The target was a carboxymuconolactone decarboxylase family protein from Georgenia.

Target sequence: MAAERQGVSRRLMELVNVRASQLNGCARCLDEHIPRALEAGETIQRIGVLPAWRETRLFDEVERAALEITESVTQDSGHLADDDRRRLREVLGDERFSLVAWIAITINSYNRVSILSGHQPRHRD

Starting binder sequence: MSEKEKRKKRIRIRKRAAEISKKELKGLLKILEANKKNYSDAVYAAAREIINMRIEDLDEMLEEYDEELAQ

All structures and effects described here came from computational prediction, and none was confirmed by experiment.

Y65F left predicted binding about the same as that of the starting design, which served as the first reference. The substitution removed the hydroxyl from an aromatic side chain in the binder's second helix. Neither sequence could be placed on the target with confidence, so no contacts could be compared, and the reference was kept.

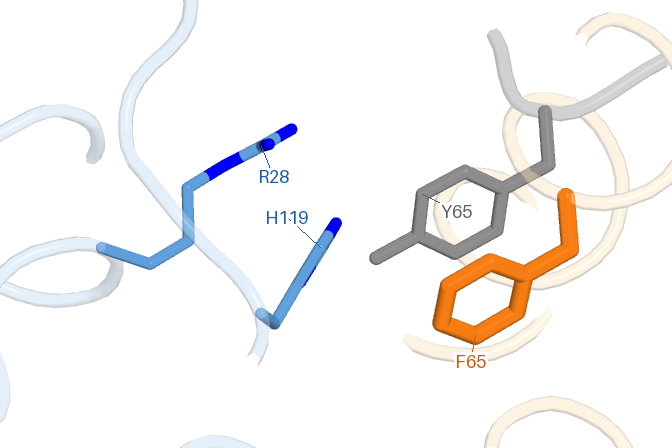
Y65F near target Arg28 and His119, with the old side chain in gray, the new one in orange and target residues in blue. These views use one predicted model apiece and draw its polar contacts as dashes; the description keeps to bonds found in a majority of the models.

R14E+L32Y+E60S+E64D underperformed in silico and was not retained. It reversed a charge and added an aromatic ring in the first helix, while removing one acidic side chain and shortening another in the second. The binding mode remained uncertain, and the decline could not be traced to any one substitution.

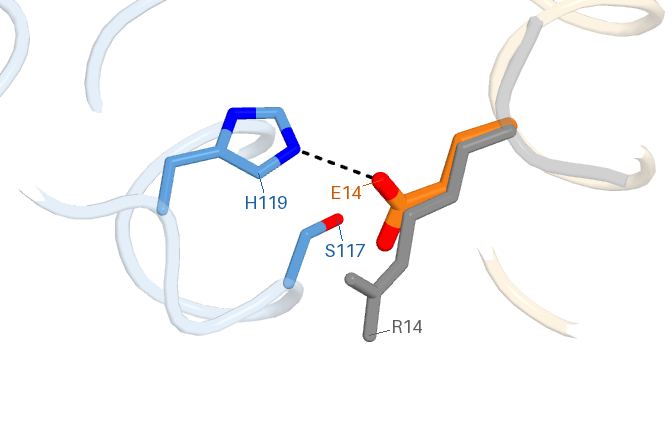
R14E with target Ser117 and His119, the old binder superimposed on the new pose.

A17I+Y65L was about as likely to bind as the reference, by the model. A branched hydrophobic side chain in the first helix, combined with an aliphatic replacement for the tyrosine in the second, still produced no reliable placement on the target. The starting design remained the reference.

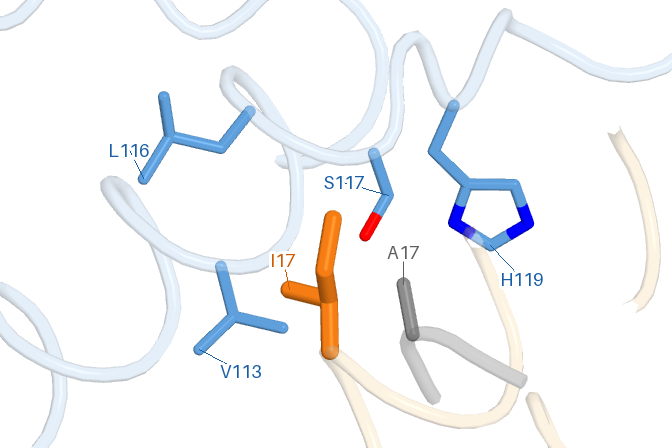
A17I with target Val113, Leu116, Ser117 and His119.

E49I+I50Q was a poorer predicted binder and was discarded. At neighbouring positions in the second helix, an acidic residue became hydrophobic and a hydrophobic residue became polar. This may have disturbed the helix's pattern of buried and exposed side chains, although there was no dependable model of the complex in which to check.

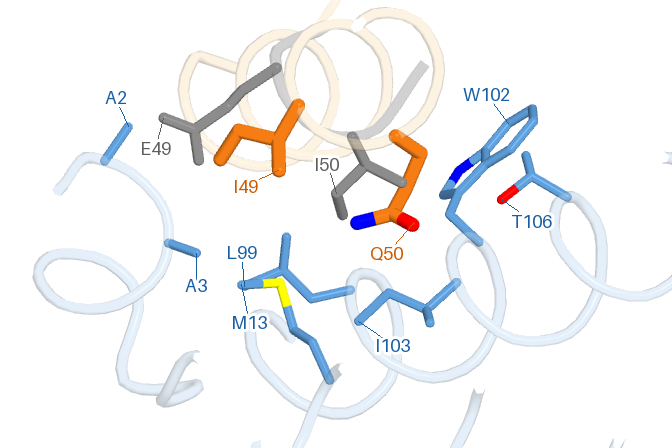
E49I+I50Q with target Ala2, Ala3, Met13, Leu99, Trp102, Ile103 and Thr106.

L28Y outperformed the reference in silico and replaced it. Whereas the leucine-containing design had no well-defined position, this variant settled on the target with Tyr28, in the binder's first helix, lying against target Trp102, Ile105 and Thr106. These residues offered a largely nonpolar patch along one helix. The broad tyrosine ring probably covered it better than leucine could, giving the binder an anchor.

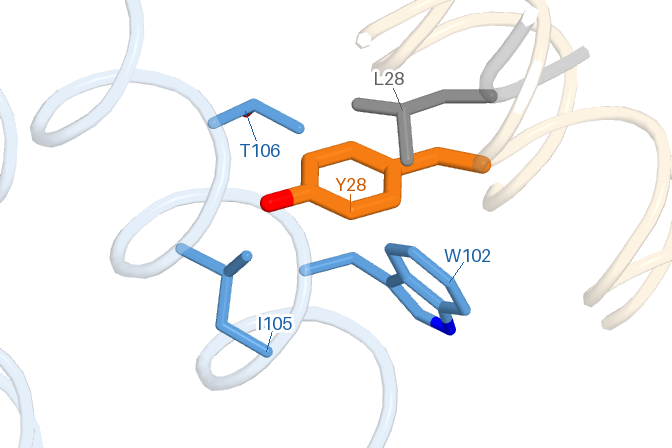
L28Y with target Trp102, Ile105 and Thr106.

A17V+L25F+D57Q+L58V was expected to be a much stronger binder and became the reference, with Tyr28 carried forward. In the first helix, Ala17 had only grazed target Val113 and Ser117, whereas Val17 rested against Leu116 and Ser117. Phe25 kept the leucine's contact with target Thr106 and extended to Ser109 and Tyr110. In the second helix, Gln57 exchanged the aspartate's salt bridge with target Arg36 for hydrogen bonds to Glu32 and His33. Positions 57 and 58 both stayed in contact with target Tyr110.

Elsewhere, binder Tyr28 gained a hydrogen bond to target Ser109, and binder Met61 reached target Val113. Binder Arg14 lost its contacts with target Gly118 and His119, binder Tyr65 lost its hydrogen bond to His119, and binder Glu60 came close to the like-charged target Glu32. Fuller coverage of the target helix, together with a neutral amide beside Glu32, plausibly outweighed these costs, but the four substitutions could not be credited separately.

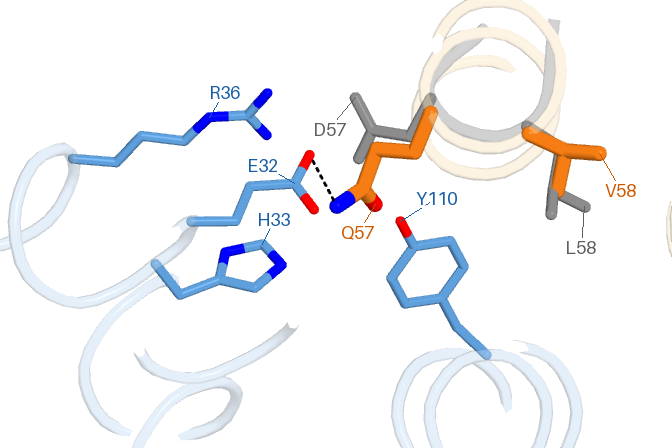
D57Q+L58V with target Glu32, His33, Arg36 and Tyr110.

A47I made no appreciable difference to predicted binding, and the reference stood. Isoleucine met target Trp102 from the second helix, as alanine had. However, binder Leu32 lost contact with Trp102, Val43 with target Leu99, and Glu49 with the backbone of target Ala3. The extra bulk appeared to redistribute contacts around the tryptophan without improving the overall fit.

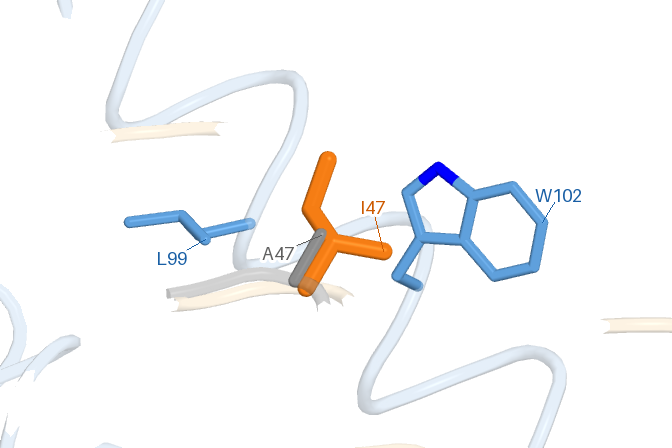
A47I with target Leu99 and Trp102.

With R14Y, predicted binding was weaker, so arginine was retained. In the binder's first helix, Arg14 had lain against target Ser117 at the end of a target helix. Tyrosine kept that contact and also reached Gly118 in the following loop, but binder Tyr65 lost its hydrogen bond to Ser117. The rigid ring may have interfered with this polar interaction in a way that the flexible arginine did not.

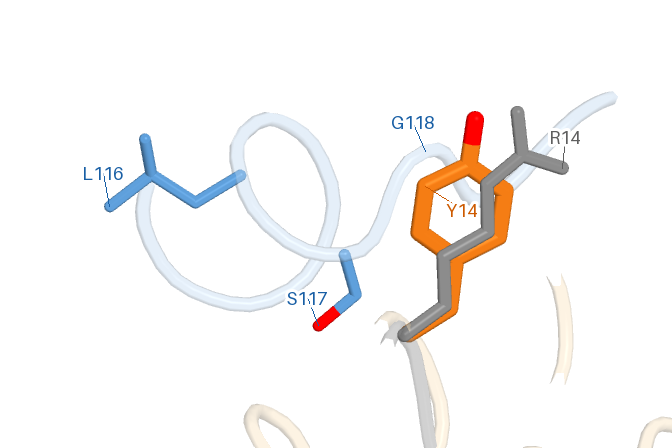
R14Y with target Leu116, Ser117 and Gly118.

M61L was less likely to bind, by the model, and was not carried forward. From the second helix, Met61 had spanned target Tyr110, Val113, Ser114 and His119, whereas leucine retained only His119. Binder Arg14 and Tyr65 picked up contacts with His119, but Glu64 lost its hydrogen bond to that residue, Arg14 left target Ser117, and Val43 left target Leu99. Since both side chains were hydrophobic, the difference was probably one of shape, with the long, unbranched methionine reaching surface that leucine could not.

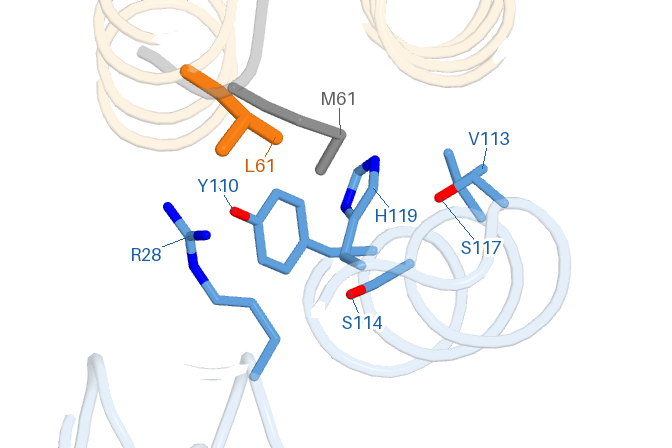
M61L with target Arg28, Tyr110, Val113, Ser114, Ser117 and His119.

S21T underperformed by a wide margin in silico and was set aside. Serine and threonine both contacted target Val113 from the first helix, but the added methyl group had effects nearby. Binder Met61 lost target Val113 and Ser114, and binder Val17 lost target Ser117. New contacts from binder Arg14 to the Ser117 backbone and from Tyr65 to target His119 did not compensate. The pattern suggested a tight site where a branched side chain held neighbouring residues away from the target.

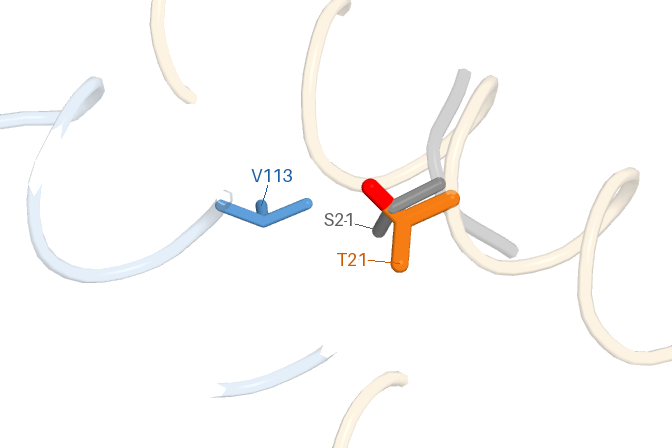
S21T with target Val113.

V43A+E49R was a far poorer predicted binder, and the reference was unchanged. Both positions lay in the second helix. Val43 had touched target Glu95 and Leu99, while alanine reached only Glu95. Glu49 had sat against target Met1 and Ala2 and hydrogen-bonded to the backbone of Ala2 and Ala3, whereas arginine made no persistent contact. A carboxylate suits the exposed backbone amides at the start of a helix, and arginine cannot accept hydrogen bonds from them.

Binder Val17, Ala47 and Met61 also lost contacts with target Ser117, Trp102 and Val113, respectively, while Arg14, Ser40 and Tyr65 gained others. Either substitution, or both, could have caused the decline.

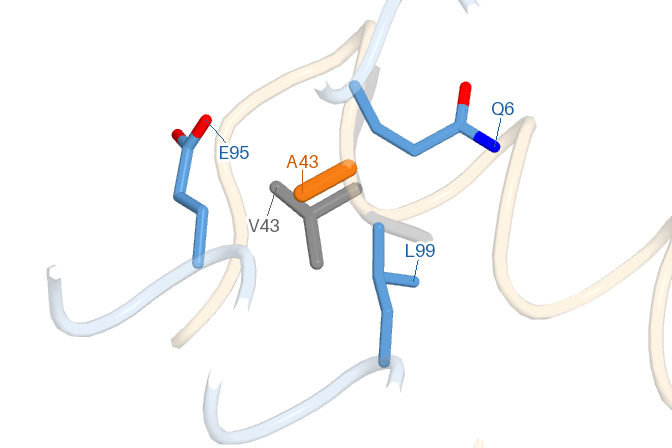
V43A with target Gln6, Glu95 and Leu99.

For R14S+L32V+R54N+Q57T, predicted binding was much weaker, and the variant was dropped. All four side chains became shorter, and the binder no longer had a reliable position on the target. In the reference, binder Arg14 had contacted target Ser117, Leu32 had contacted Trp102, and Gln57 had engaged Glu32, His33 and Tyr110. Binder Arg54 had lain along target Thr106 and Ile107 while hydrogen-bonding to Asn17, Thr106 and the backbone of Ile103. Asparagine and threonine probably lacked the reach to maintain these polar networks, although no single substitution was isolated.

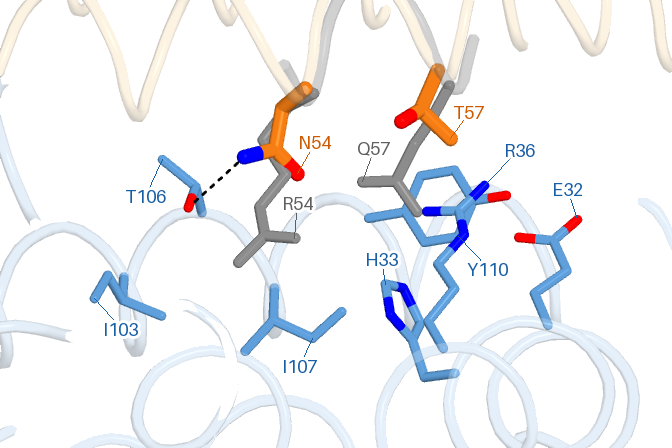
R54N+Q57T with target Glu32, His33, Arg36, Ile103, Thr106, Ile107 and Tyr110.

S21G+A42G was expected to be a stronger binder, and both glycines entered the reference. Gly21 only brushed target Val113, which serine had contacted more fully. Position 42, near the start of the second helix, remained in marginal contact with target Gln6. No new interaction accounted for the gain. Relief of crowding at position 21 would be consistent with the poor result for threonine, but that remained an inference because the two substitutions were made together.

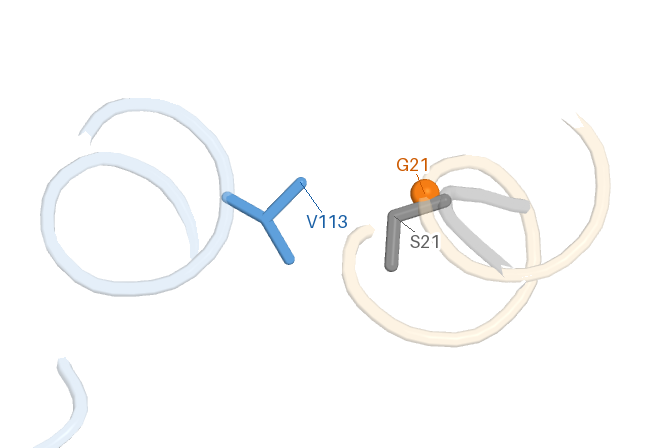
S21G with target Val113.

R14Y+G42A+E64Y+E67F was expected to be a weaker binder and was not adopted. Tyr14 again reached target Ser117 and Gly118, and the restored Ala42 hardly touched target Gln6. Late in the second helix, binder Glu64 had formed salt bridges with target Arg28 and Arg122 and a hydrogen bond to His119. Tyrosine there merely rested against Arg122. Binder Glu67 had also paired with Arg122, whereas phenylalanine found no lasting partner. Acidic side chains seemed better matched to this basic patch, but R14Y had been unfavorable alone and could have explained some or all of the decline.

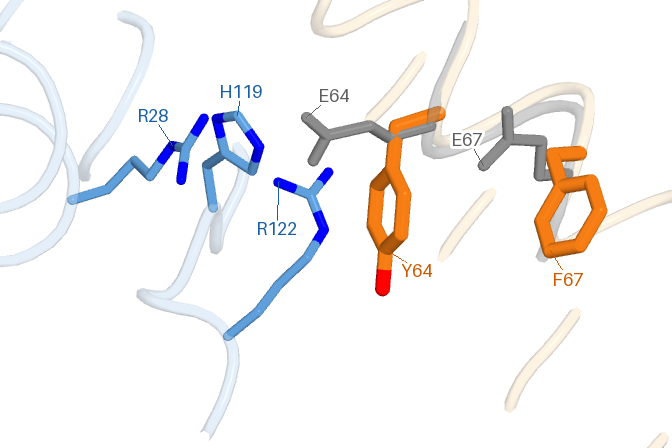
E64Y+E67F with target Arg28, His119 and Arg122.

D41P performed about as well as the reference in silico and did not replace it. Neither aspartate nor proline made sustained contact with the target. The position lay at the beginning of the binder's second helix, where proline is generally tolerated, which may explain the neutral result.

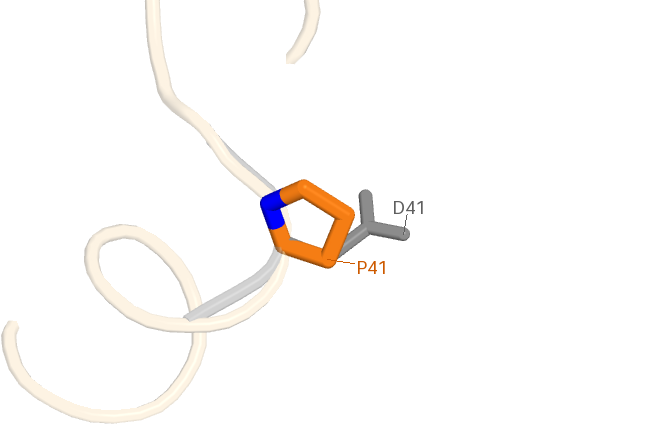
D41P, with no target residue close enough to be drawn.

Y28P+L32M was less likely to bind, by the model, and the reference was retained. Proline kept the contact with target Trp102 but lost the tyrosine's contacts with Ile105 and Thr106 and its hydrogen bond to Ser109. Met32 met Trp102 as leucine had. Binder Tyr39 and Ala47 lost their interactions with Trp102, and Val43 lost target Leu99, although Ile50 reached Trp102 and Glu60 formed a salt bridge with target Arg36. Removing the aromatic anchor and placing proline within the first helix was the likelier cause, but a contribution from L32M could not be excluded.

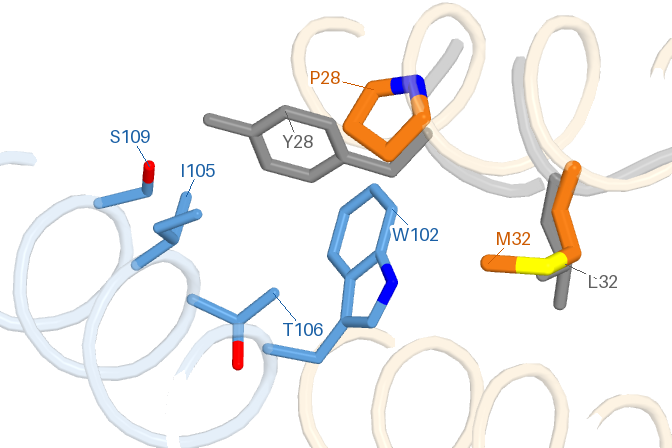
Y28P+L32M with target Trp102, Ile105, Thr106 and Ser109.

I50W+M61Y underperformed severely in silico and was not kept. In the reference, binder Ile50 had fitted against target Leu99 and Ile103, and Met61 against Tyr110, Val113, Ser114 and His119. With large aromatic rings at both of these second-helix positions, the complex could no longer be modelled with confidence. One or both rings were probably too bulky for surfaces already closely fitted by slimmer side chains.

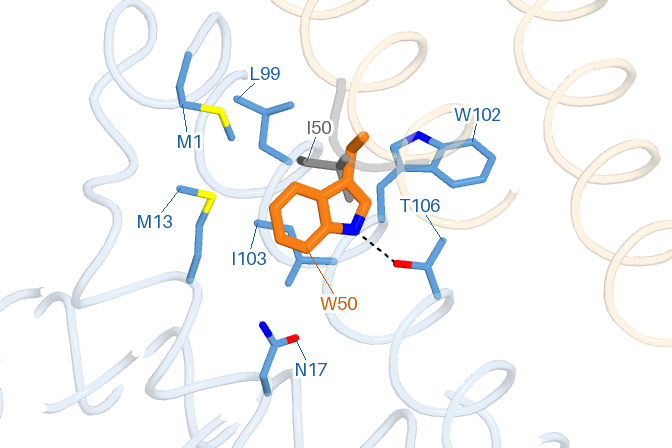
I50W+M61Y with target Met1, Met13, Asn17, Leu99, Trp102, Ile103 and Thr106.

The best design overall carried A17V+S21G+L25F+Y28 in its first helix, the tyrosine deriving from L28Y, and A42G+D57Q+L58V in its second. It was a far better predicted binder than the starting design and had a confidently modelled interface.

Final binder sequence: MSEKEKRKKRIRIRKRVAEIGKKEFKGYLKILEANKKNYSDGVYAAAREIINMRIEQVDEMLEEYDEELAQ

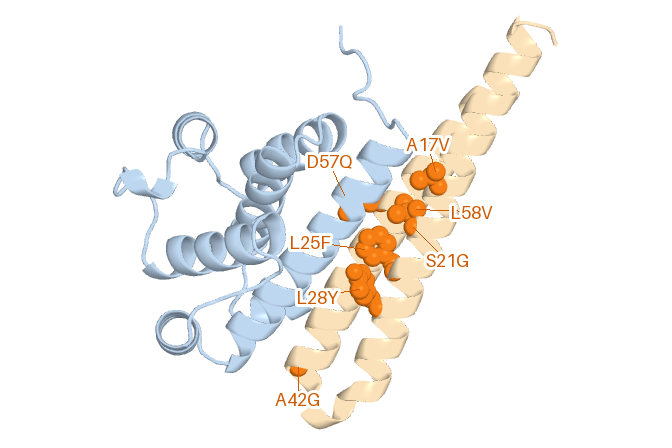
The final complex, with the target in pale blue, the binder in pale orange and side chains that differ from the start as orange spheres.

Overall, the predictions favored close, largely hydrophobic coverage of the target helix from Leu99 to Ser117. The clearest individual gains and losses supported tyrosine at binder position 28, against target Trp102, Ile105 and Thr106, a flexible methionine at 61, across Tyr110 to His119, and a very small residue at 21, facing Val113. Binder Phe25, Val17 and Val58 extended this coverage but were introduced only as part of a group. Aliphatic side chains at binder positions 32, 43, 47 and 50 covered the region around target Leu99, Trp102 and Ile103.

The favored polar contacts, supported only by combined substitutions, came from long side chains at binder Arg54, toward target Asn17 and Thr106, and Gln57, toward Glu32 and His33. Binder Glu49 complemented the target's N-terminal backbone, while Glu64 and Glu67 matched the basic patch around Arg28 and Arg122. The predictions disfavored threonine at 21, leucine at 61 and tyrosine at 14 individually. They also disfavored variants that put proline at 28, placed bulky aromatics at 50 and 61, shortened residues 54 and 57, or removed the acidic partners of the target's N-terminus and arginines.